Target, a Ulp1 protease family, C-terminal catalytic domain-containing protein from Heracleum sosnowskyi (possibly one domain of it): MLVANKSKRFILAPYIQDDHWMLLLFCLYESVIYVFDSLRKERKIRLTTPARTAFKLYVPEGGLRNNRKEFLWHHTEVQCPQQEGGTECGFYVMRYMHDIVMLSQKNPNVNWKVGLGSRSYTKKEINEIRELWAKCFTLECL

Starting antibody Fv, with H: for the heavy chain and L: for the light chain, each numbered sequentially as shown: VH: EVQLLESGGGLVQPGGSLRLSCAASGFTVDDYWMNWVRQAPGKGLEWVSSINPFDDDTYYADSVKGRFTISRDNSKNTLYLQMNSLRAEDTAVYYCAGQSPFEHEYVWGQGTTVTVSS VL: DIQMTQSPSSLSASVGDRVTITCRSSQRNDNFVNWYQQKPGKAPKLLIFVTSHLQSGVPSRFRGSGSETDFTLTISGLQPEDSATYYCQQDVISSSTFGGGTKVEIK

The two are predicted to dock like this:
């Protein structure tokens, strides 16, 4: 599911590769992609397919707003909460999305390399997202 | 392992036409910025043309505008350069180059030679 | 079109030397300058993208720097295999311009 914010010029795209969920943040006007990875390590990330999918759905008429042909992307240098277990990456991505939206509403100029900080989410913070997802699923699927 | 293979070069008289082809493997031509870059004998590199992967817009160097046309056929995964009204100064090795917008991968073919001579 | 003035046009240096190649853009740009190495009879090989980012597999003795109109490729500790012609490139959506090239020869 893609989350777009035209006034803040970004797309949030959950992405799975090798059975691991990550979150991609596309900053369209800056031509930058931030990768939020709750098990941060050097890995080969194939961005072309998820990026084309996101841009087919969202790129404004007239193309990108800058003169750059290439996106720069950041991965291992992106500070974000790190999971301690092996199975939580989906919940981490859901919490990243929530926190990114909340932060962007408060501050339009967040530096996404460091904006989420690197502390693990507490059990409470993860449970809040689990409960929110369960509530939304119950209301939408019945 | 991405690869590009140019073909269609040869000897042609001034005013003539030629179509170059560039077959891609290991990636899809509509995912990359696709370019033609030429190099005259003993000279430097000169960008000729590009096609945009996001909206299929095309761009040309002033020296070739109106005479050359870049295009691609996604079903054949192939880039083309239609060259019309050829001139002696178009004599060069023509390289096909692909440039990923997301993964900083640059791929070049080995080149195909175009000679424009009477 | 943007002009890229590259200098010197050639240089000769010894193994172990530091060499510096410069490019000057006729207009300010957003640091979208690439550097290529080309050996005779071969296609160009990308060394540096976006002014200073080292391409995968390129030795760390190559370093790019610069901003606005002035850009530099530095080779520290020149090796015999670095004998080649080097090109800068400004590469934007609507156009691309290469510098005139710098031939580096090993004494």

Structures and outcomes alike are computed, not measured: each change in binding reflects how a structure prediction model scores that variant's interface.

Round 1: H:Phe54Tyr

Problem: H:Phe54 sits in CDR-H2. The mutation H:Phe54Tyr keeps the aromatic ring and adds a hydroxyl group. Does a little polarity help or hurt here?

Solution: The variant is expected to be a stronger binder than the starting design, and it becomes the baseline. Phe54 packs on the target's Phe55, and Tyr54 does the same. The ring's role is therefore preserved, but the listed contacts do not show where the gain comes from. Perhaps the hydroxyl suits the partly polar surroundings.

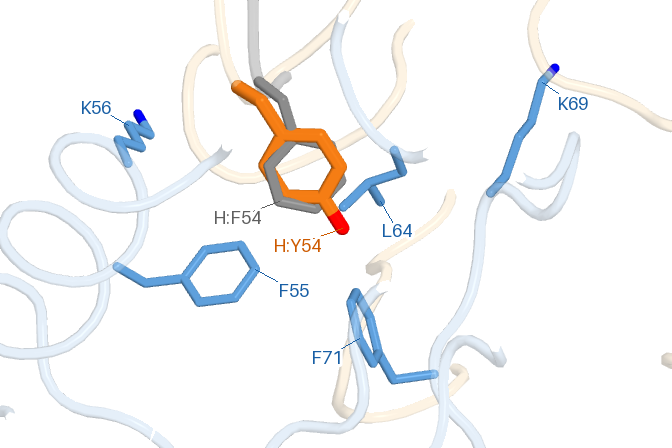
H:Phe54Tyr beside target residues Phe55, Lys56 and Leu64, with the old side chain in gray, the new one in orange and the target in blue. Each close-up shows one of several predicted models, with close polar atoms joined by dashes; a bond that most other predictions lack is treated as absent in the text.

Round 2: H:Glu105Trp

Problem: H:Glu105 lies in CDR-H3, the loop at the centre of the interface. What happens when H:Glu105Trp swaps a charged side chain for a large aromatic one?

Solution: This variant is expected to be a far weaker binder, so the baseline stays as it is. Glu105 has no steady contact with the target, so no obvious partner is lost. With Trp105, however, the model no longer settles on a reliable placement of the antibody. A likely reason is bulk: the loop may have no room for so large a side chain.

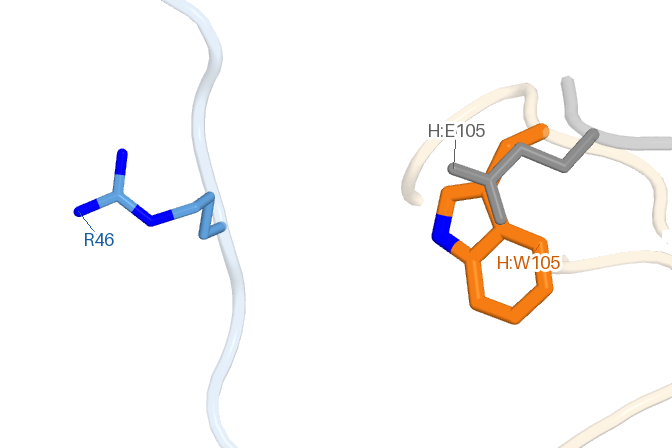
H:Glu105Trp in CDR-H3, with target residue Arg46 nearby.

Round 3: H:Tyr54Ser

Problem: Return to CDR-H2, where the baseline now carries Tyr54. H:Tyr54Ser keeps a hydroxyl but removes the ring. Which of the two matters more?

Solution: Without the ring, the design is expected to be a far weaker binder, and Tyr54 stays. In the baseline, Tyr54 packs on the target's Phe55. Ser54 is too small to cover that surface, and the model finds no dependable pose. The inference is that an aromatic side chain is needed against Phe55, and that a hydroxyl alone cannot replace it.

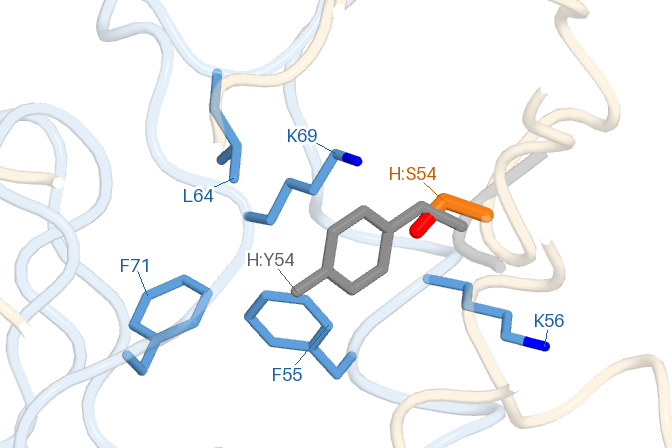
H:Tyr54Ser laid onto the earlier design's pose, near target residues Phe55, Lys56 and Leu64.

Round 4: L:Asp91Val

Problem: L:Asp91 is in CDR-L3. L:Asp91Val exchanges a negative charge for a greasy side chain of similar size. Can packing stand in for charge?

Solution: Apparently not: the variant is expected to be a far weaker binder, and the baseline is unchanged. Asp91 packs on the target's Lys69 and forms a salt bridge with it. Valine cannot make a salt bridge, and the predicted complex loses its confident arrangement. Losing the charge partner of Lys69 is the probable cause.

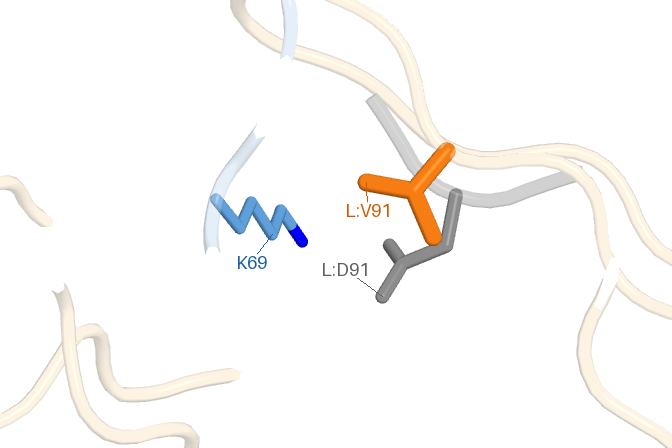
L:Asp91Val laid onto the earlier design's pose, facing target residue Lys69.

Round 5: H:Phe102Asn with H:Glu103Ile

Problem: Two neighbours in CDR-H3 change together. H:Phe102Asn turns an aromatic residue polar, while H:Glu103Ile turns a charged residue greasy. What does this reversal do?

Solution: The pair is expected to make a far weaker binder and is not carried forward. In the baseline, Phe102 packs among the target's Phe26, Ile33, Leu47, Phe55 and Phe71, and its backbone hydrogen-bonds to Trp73. Glu103 hydrogen-bonds to the backbone of Leu47 and forms a salt bridge with Arg52. The double variant has no trustworthy pose. Polar Asn fits a greasy pocket poorly and Ile cannot pair with Arg52, but the round cannot divide the blame.

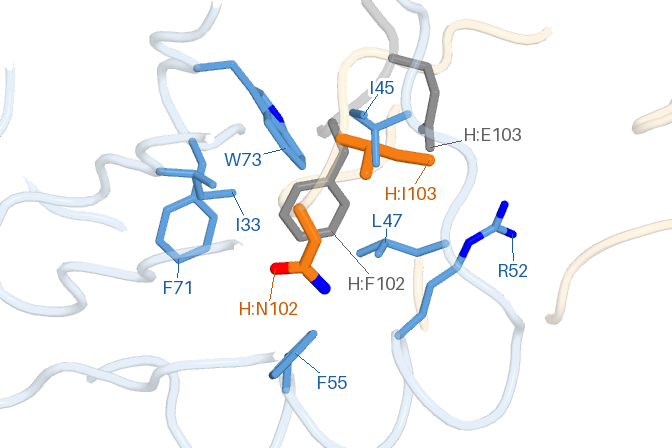
H:Phe102Asn and H:Glu103Ile near target residues Ile33, Leu47, Arg52, Phe55, Phe71 and Trp73.

Round 6: H:Tyr32Phe with H:Ser100Trp

Problem: H:Tyr32Phe removes a hydroxyl in CDR-H1, and H:Ser100Trp puts a large ring into CDR-H3. Does extra aromatic surface find something to hold?

Solution: It does not, and the variant is expected to be a far weaker binder. The baseline stands. Residue 32 has no steady target contact before or after. Ser100 only grazes the target's Glu70, and Trp100 gains no lasting contact at all. Nearby, H:Asp31 stops packing on Arg52. These small differences do not fully explain so large a drop, and the two mutations cannot be separated.

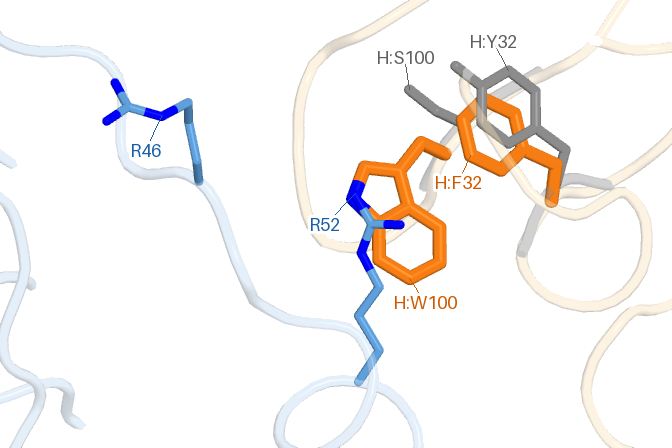
H:Ser100Trp and H:Tyr32Phe, with target residues Arg46 and Arg52.

Round 7: L:Asp30Gly

Problem: L:Asp30 sits in CDR-L1. L:Asp30Gly strips away the whole side chain, charge included. How much can one residue at the edge matter?

Solution: A great deal, according to the model: the variant is expected to be a far weaker binder, and Asp30 is kept. Asp30 makes only slight contact with the target's Arg68, and Gly30 makes none that lasts. Elsewhere, H:Tyr54 moves from Phe55 to Lys56, H:Phe102 loses Ile33, and L:Phe32 loses Asn67. Removing a negative charge near Arg68 may contribute, though the direct contact is too slight to account for the whole effect.

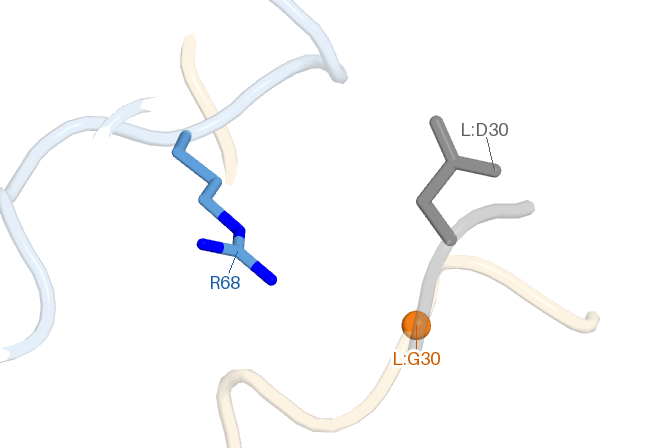
L:Asp30Gly in CDR-L1, near target residue Arg68.

Round 8: L:Asn29Asp

Problem: One position earlier in CDR-L1, L:Asn29Asp adds a negative charge with almost no change in size. Does the target notice?

Solution: Hardly: the variant is expected to bind about as well as the baseline, which remains in place. Neither Asn29 nor Asp29 has a steady contact with the target. A residue this far from the surface probably has little to offer or to spoil.

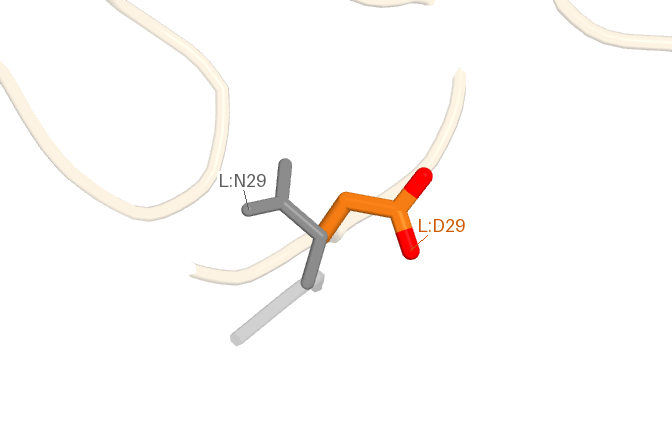
L:Asn29Asp in CDR-L1, where no target residue is close enough to be drawn.

Round 9: H:Asp30Lys with L:Phe49Leu

Problem: H:Asp30Lys reverses a charge in CDR-H1, while L:Phe49Leu trims a framework aromatic. What does the combination cost?

Solution: The double variant is expected to be a weaker binder, and neither mutation is kept. The backbone of residue 30 still hydrogen-bonds to the target's Lys56, but the Lys30 side chain brings a like charge close to it. L:Phe49 touches Glu70 and Leu72 lightly, whereas Leu49 packs on Glu70. The whole pose shifts, and H:Tyr54 loses Phe55, H:Phe102 loses Ile33 and H:His104 loses its hydrogen bond to Glu70. Which mutation sets this off remains open.

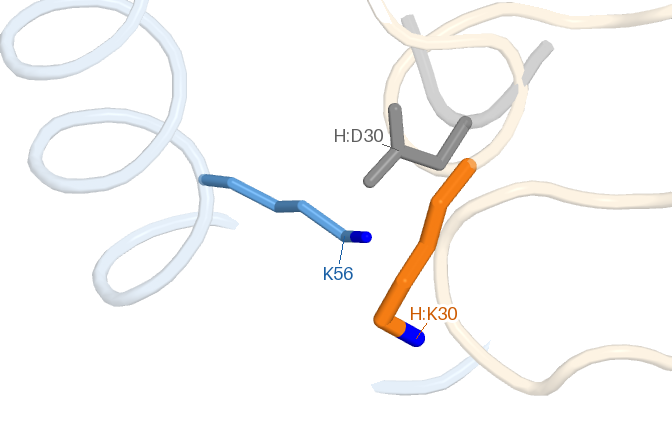
H:Asp30Lys in CDR-H1, close to target residue Lys56.

Round 10: H:Asp31Asn with H:Glu105Arg

Problem: H:Asp31Asn neutralises a charge in CDR-H1, and H:Glu105Arg reverses one in CDR-H3. Will binding survive with less negative charge on the antibody?

Solution: It is expected to weaken, and the baseline holds. Asp31 packs on the target's Arg52, while Asn31 merely brushes Lys56. Residue 105 has no steady contact in either form. The pose shifts again, with H:Tyr54 leaving Phe55, H:Phe102 leaving Ile33 and H:Gln99 losing its hydrogen bond to Glu70. Less negative charge beside a basic patch is a plausible reason, but the two mutations are not resolved.

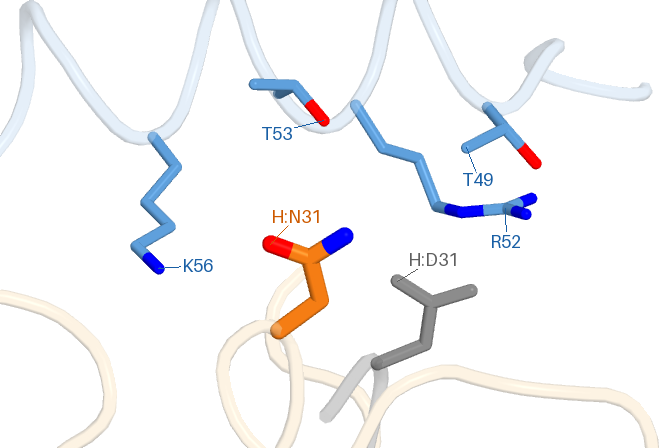
H:Asp31Asn in CDR-H1, near target residues Arg52 and Lys56.

Round 11: H:Asp30Arg

Problem: H:Asp30Arg again reverses the charge at position 30, this time with nothing else altered. Is a positive side chain here harmful by itself?

Solution: Not noticeably: the variant is expected to be neither a clearly stronger nor a clearly weaker binder, so Asp30 stays. The backbone hydrogen bond to the target's Lys56 persists, even with Arg30's like charge nearby, and H:Tyr54 gains packing on Leu64. The retained backbone bond may help position 30 tolerate the swap. Like charge alone is thus a doubtful explanation for round 9, where L:Phe49Leu was also present.

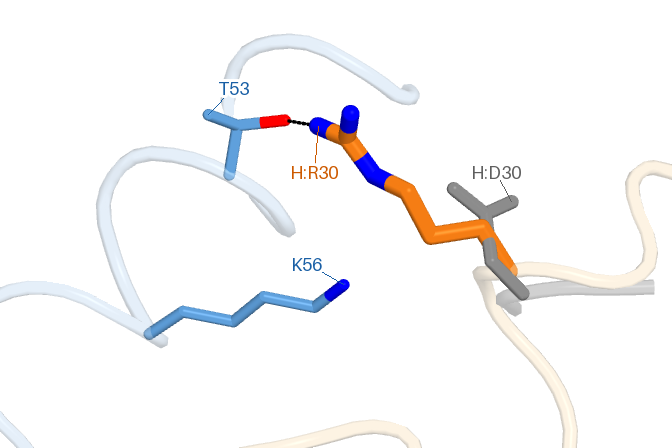
H:Asp30Arg in CDR-H1, near target residues Thr53 and Lys56.

Round 12: H:Trp33Tyr

Problem: H:Trp33 is in CDR-H1. H:Trp33Tyr keeps an aromatic ring but a smaller one. Is any aromatic good enough?

Solution: Here it is not, since the variant is expected to be a weaker binder and Trp33 remains. Trp33 packs on the target's Lys69 and hydrogen-bonds to its backbone; Tyr33 keeps only the packing. Some contacts appear, including a hydrogen bond from H:Asn35 to Lys69, while H:Glu103 loses its salt bridge with Arg52 and H:His104 its hydrogen bond to Glu70. The larger Trp probably fills this spot better.

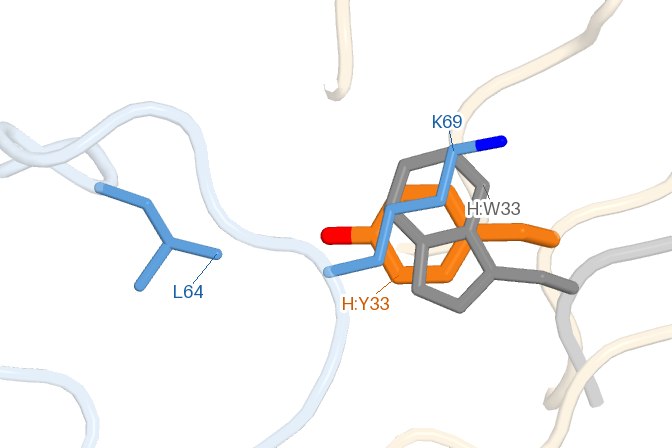
H:Trp33Tyr in CDR-H1, near target residues Leu64 and Lys69.

Round 13: L:Ile93Asn

Problem: L:Ile93 is in CDR-L3. L:Ile93Asn replaces a greasy side chain with a polar one. If the backbone does the bonding, does the side chain matter?

Solution: Yes: the variant is expected to be a far weaker binder, and Ile93 is retained. The backbone-to-backbone hydrogen bond with the target's Asn67 survives. What disappears is packing on Arg68 and Lys69, leaving only Asn67 covered. Ile probably contributes greasy contact that polar Asn cannot match.

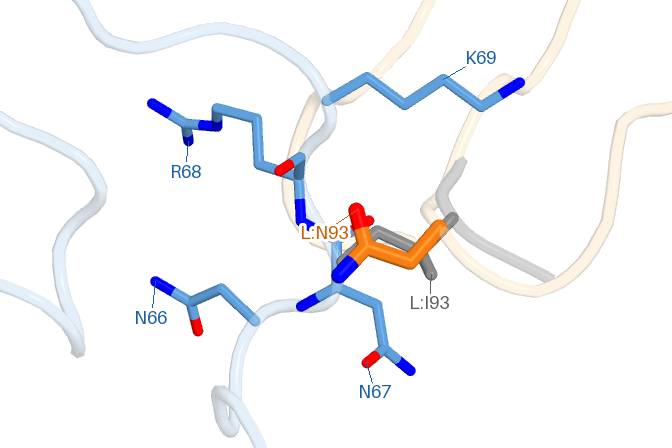
L:Ile93Asn in CDR-L3, near target residues Asn67, Arg68 and Lys69.

Round 14: H:Ser100Gln with L:Phe32Trp

Problem: H:Ser100Gln lengthens a polar side chain in CDR-H3, and L:Phe32Trp enlarges an aromatic one in CDR-L1. Do the two additions reach anything useful?

Solution: Together they are expected to make a stronger binder, and both enter the new baseline. Ser100 barely meets the target's Glu70, whereas Gln100 packs on Arg52. Phe32 packs on Asn67 and Arg68; Trp32 covers Arg68, Glu70 and Leu72. L:Asp30 also gains a salt bridge with Arg68, though H:Glu103 loses its own with Arg52. Greater reach is a reasonable explanation, but the gain belongs to the pair.

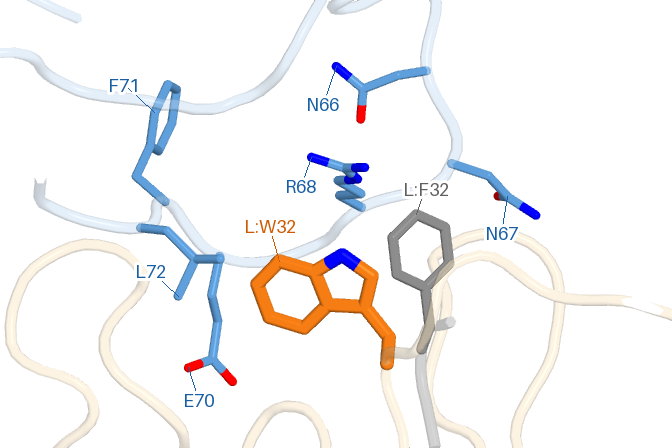
L:Phe32Trp in CDR-L1, near target residues Arg68, Glu70 and Leu72.

Round 15: H:Asn35Asp with H:Tyr54Met

Problem: H:Asn35Asp adds a charge in CDR-H1, and H:Tyr54Met replaces the CDR-H2 ring with a flexible greasy chain. Can Met do the ring's work?

Solution: The pair is expected to be a far weaker binder, and the baseline is untouched. Asn35 hydrogen-bonds to the target's Lys69, and Tyr54 packs on Phe55, Lys56 and Val59. No reliable pose remains for the variant. Loss of the aromatic ring fits the Ser54 result, but Asp35 could share the blame.

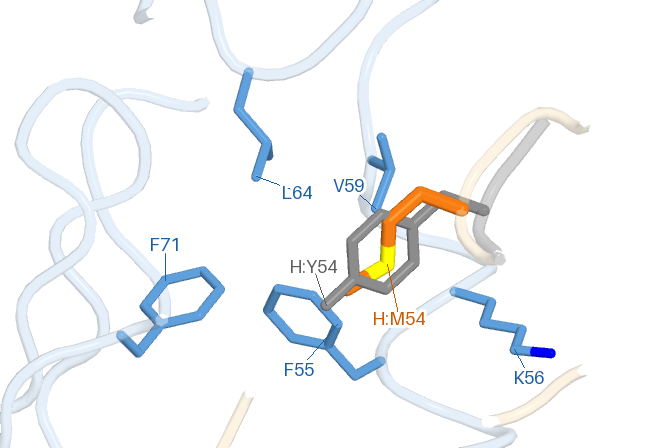
H:Tyr54Met laid onto the earlier design's pose, near target residues Phe55, Lys56 and Val59.

Round 16: L:Asp91Gln

Problem: L:Asp91Gln returns to CDR-L3 with a side chain that is polar but uncharged. Is polarity enough at this position?

Solution: It seems not, as the variant is expected to be a far weaker binder and Asp91 stays. Asp91 packs on and salt-bridges the target's Lys69, despite sitting near the like-charged Glu70. Gln91 can be polar but cannot form that salt bridge, and confidence in the pose is lost. Val fails here too, so the negative charge itself looks important.

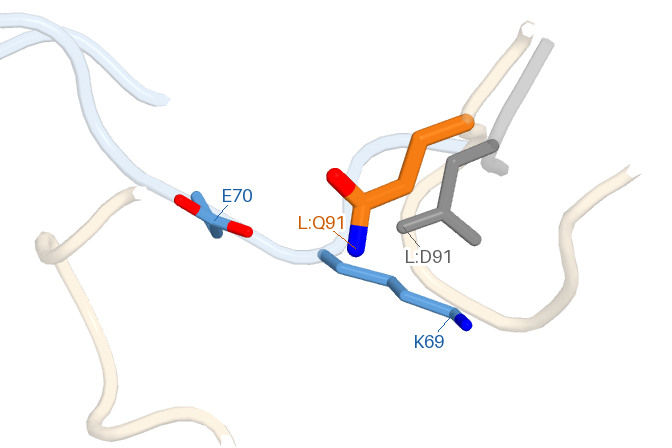
L:Asp91Gln laid onto the earlier design's pose, near target residues Lys69 and Glu70.

The overall best is the round 14 design, carrying H:Phe54Tyr, H:Ser100Gln and L:Phe32Trp. It is expected to be a far stronger binder than the start, though the model is only moderately confident in its interface.

Final antibody Fv: VH: EVQLLESGGGLVQPGGSLRLSCAASGFTVDDYWMNWVRQAPGKGLEWVSSINPYDDDTYYADSVKGRFTISRDNSKNTLYLQMNSLRAEDTAVYYCAGQQPFEHEYVWGQGTTVTVSS VL: DIQMTQSPSSLSASVGDRVTITCRSSQRNDNWVNWYQQKPGKAPKLLIFVTSHLQSGVPSRFRGSGSETDFTLTISGLQPEDSATYYCQQDVISSSTFGGGTKVEIK

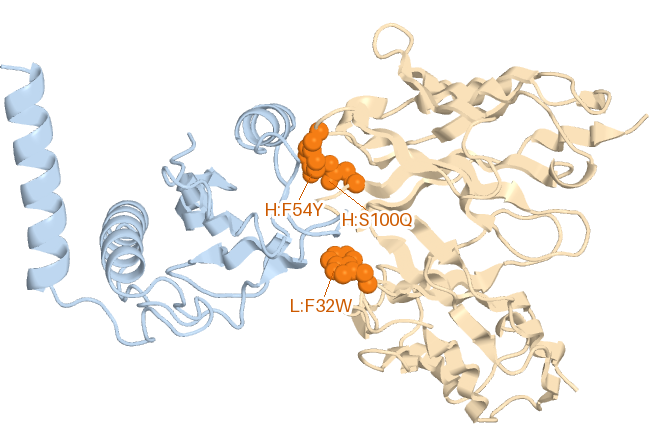
The whole final complex, with the target in pale blue, the antibody in pale orange and the side chains that differ from the start as orange spheres.

What this target wants from a binder

The predictions favor greasy and aromatic side chains framed by well-placed negative charge. H:Phe102 sits among Ile33, Leu47, Phe55 and Phe71, so a large aromatic suits it, although its only replacement came paired with another. At H:54, Tyr beats Phe, and Ser fails; Met fails in company. H:Trp33 is preferred to Tyr against Lys69, and L:Ile93 to Asn beside Asn67 and Arg68.

The basic residues Arg52, Arg68 and Lys69 call for acidic partners. The clearest case is L:Asp91, where neither Val nor Gln serves. L:Asp30 also looks worth keeping, and H:Asp31 probably is, with the doubt that its change was paired. H:Asp30 is more forgiving, since Arg is tolerated there.

Longer reach at H:100 and a broader ring at L:32 are favored as a pair. What to avoid is losing the ring at H:54, losing the charge at L:91, and putting Trp at H:105, where bulk gains no partner.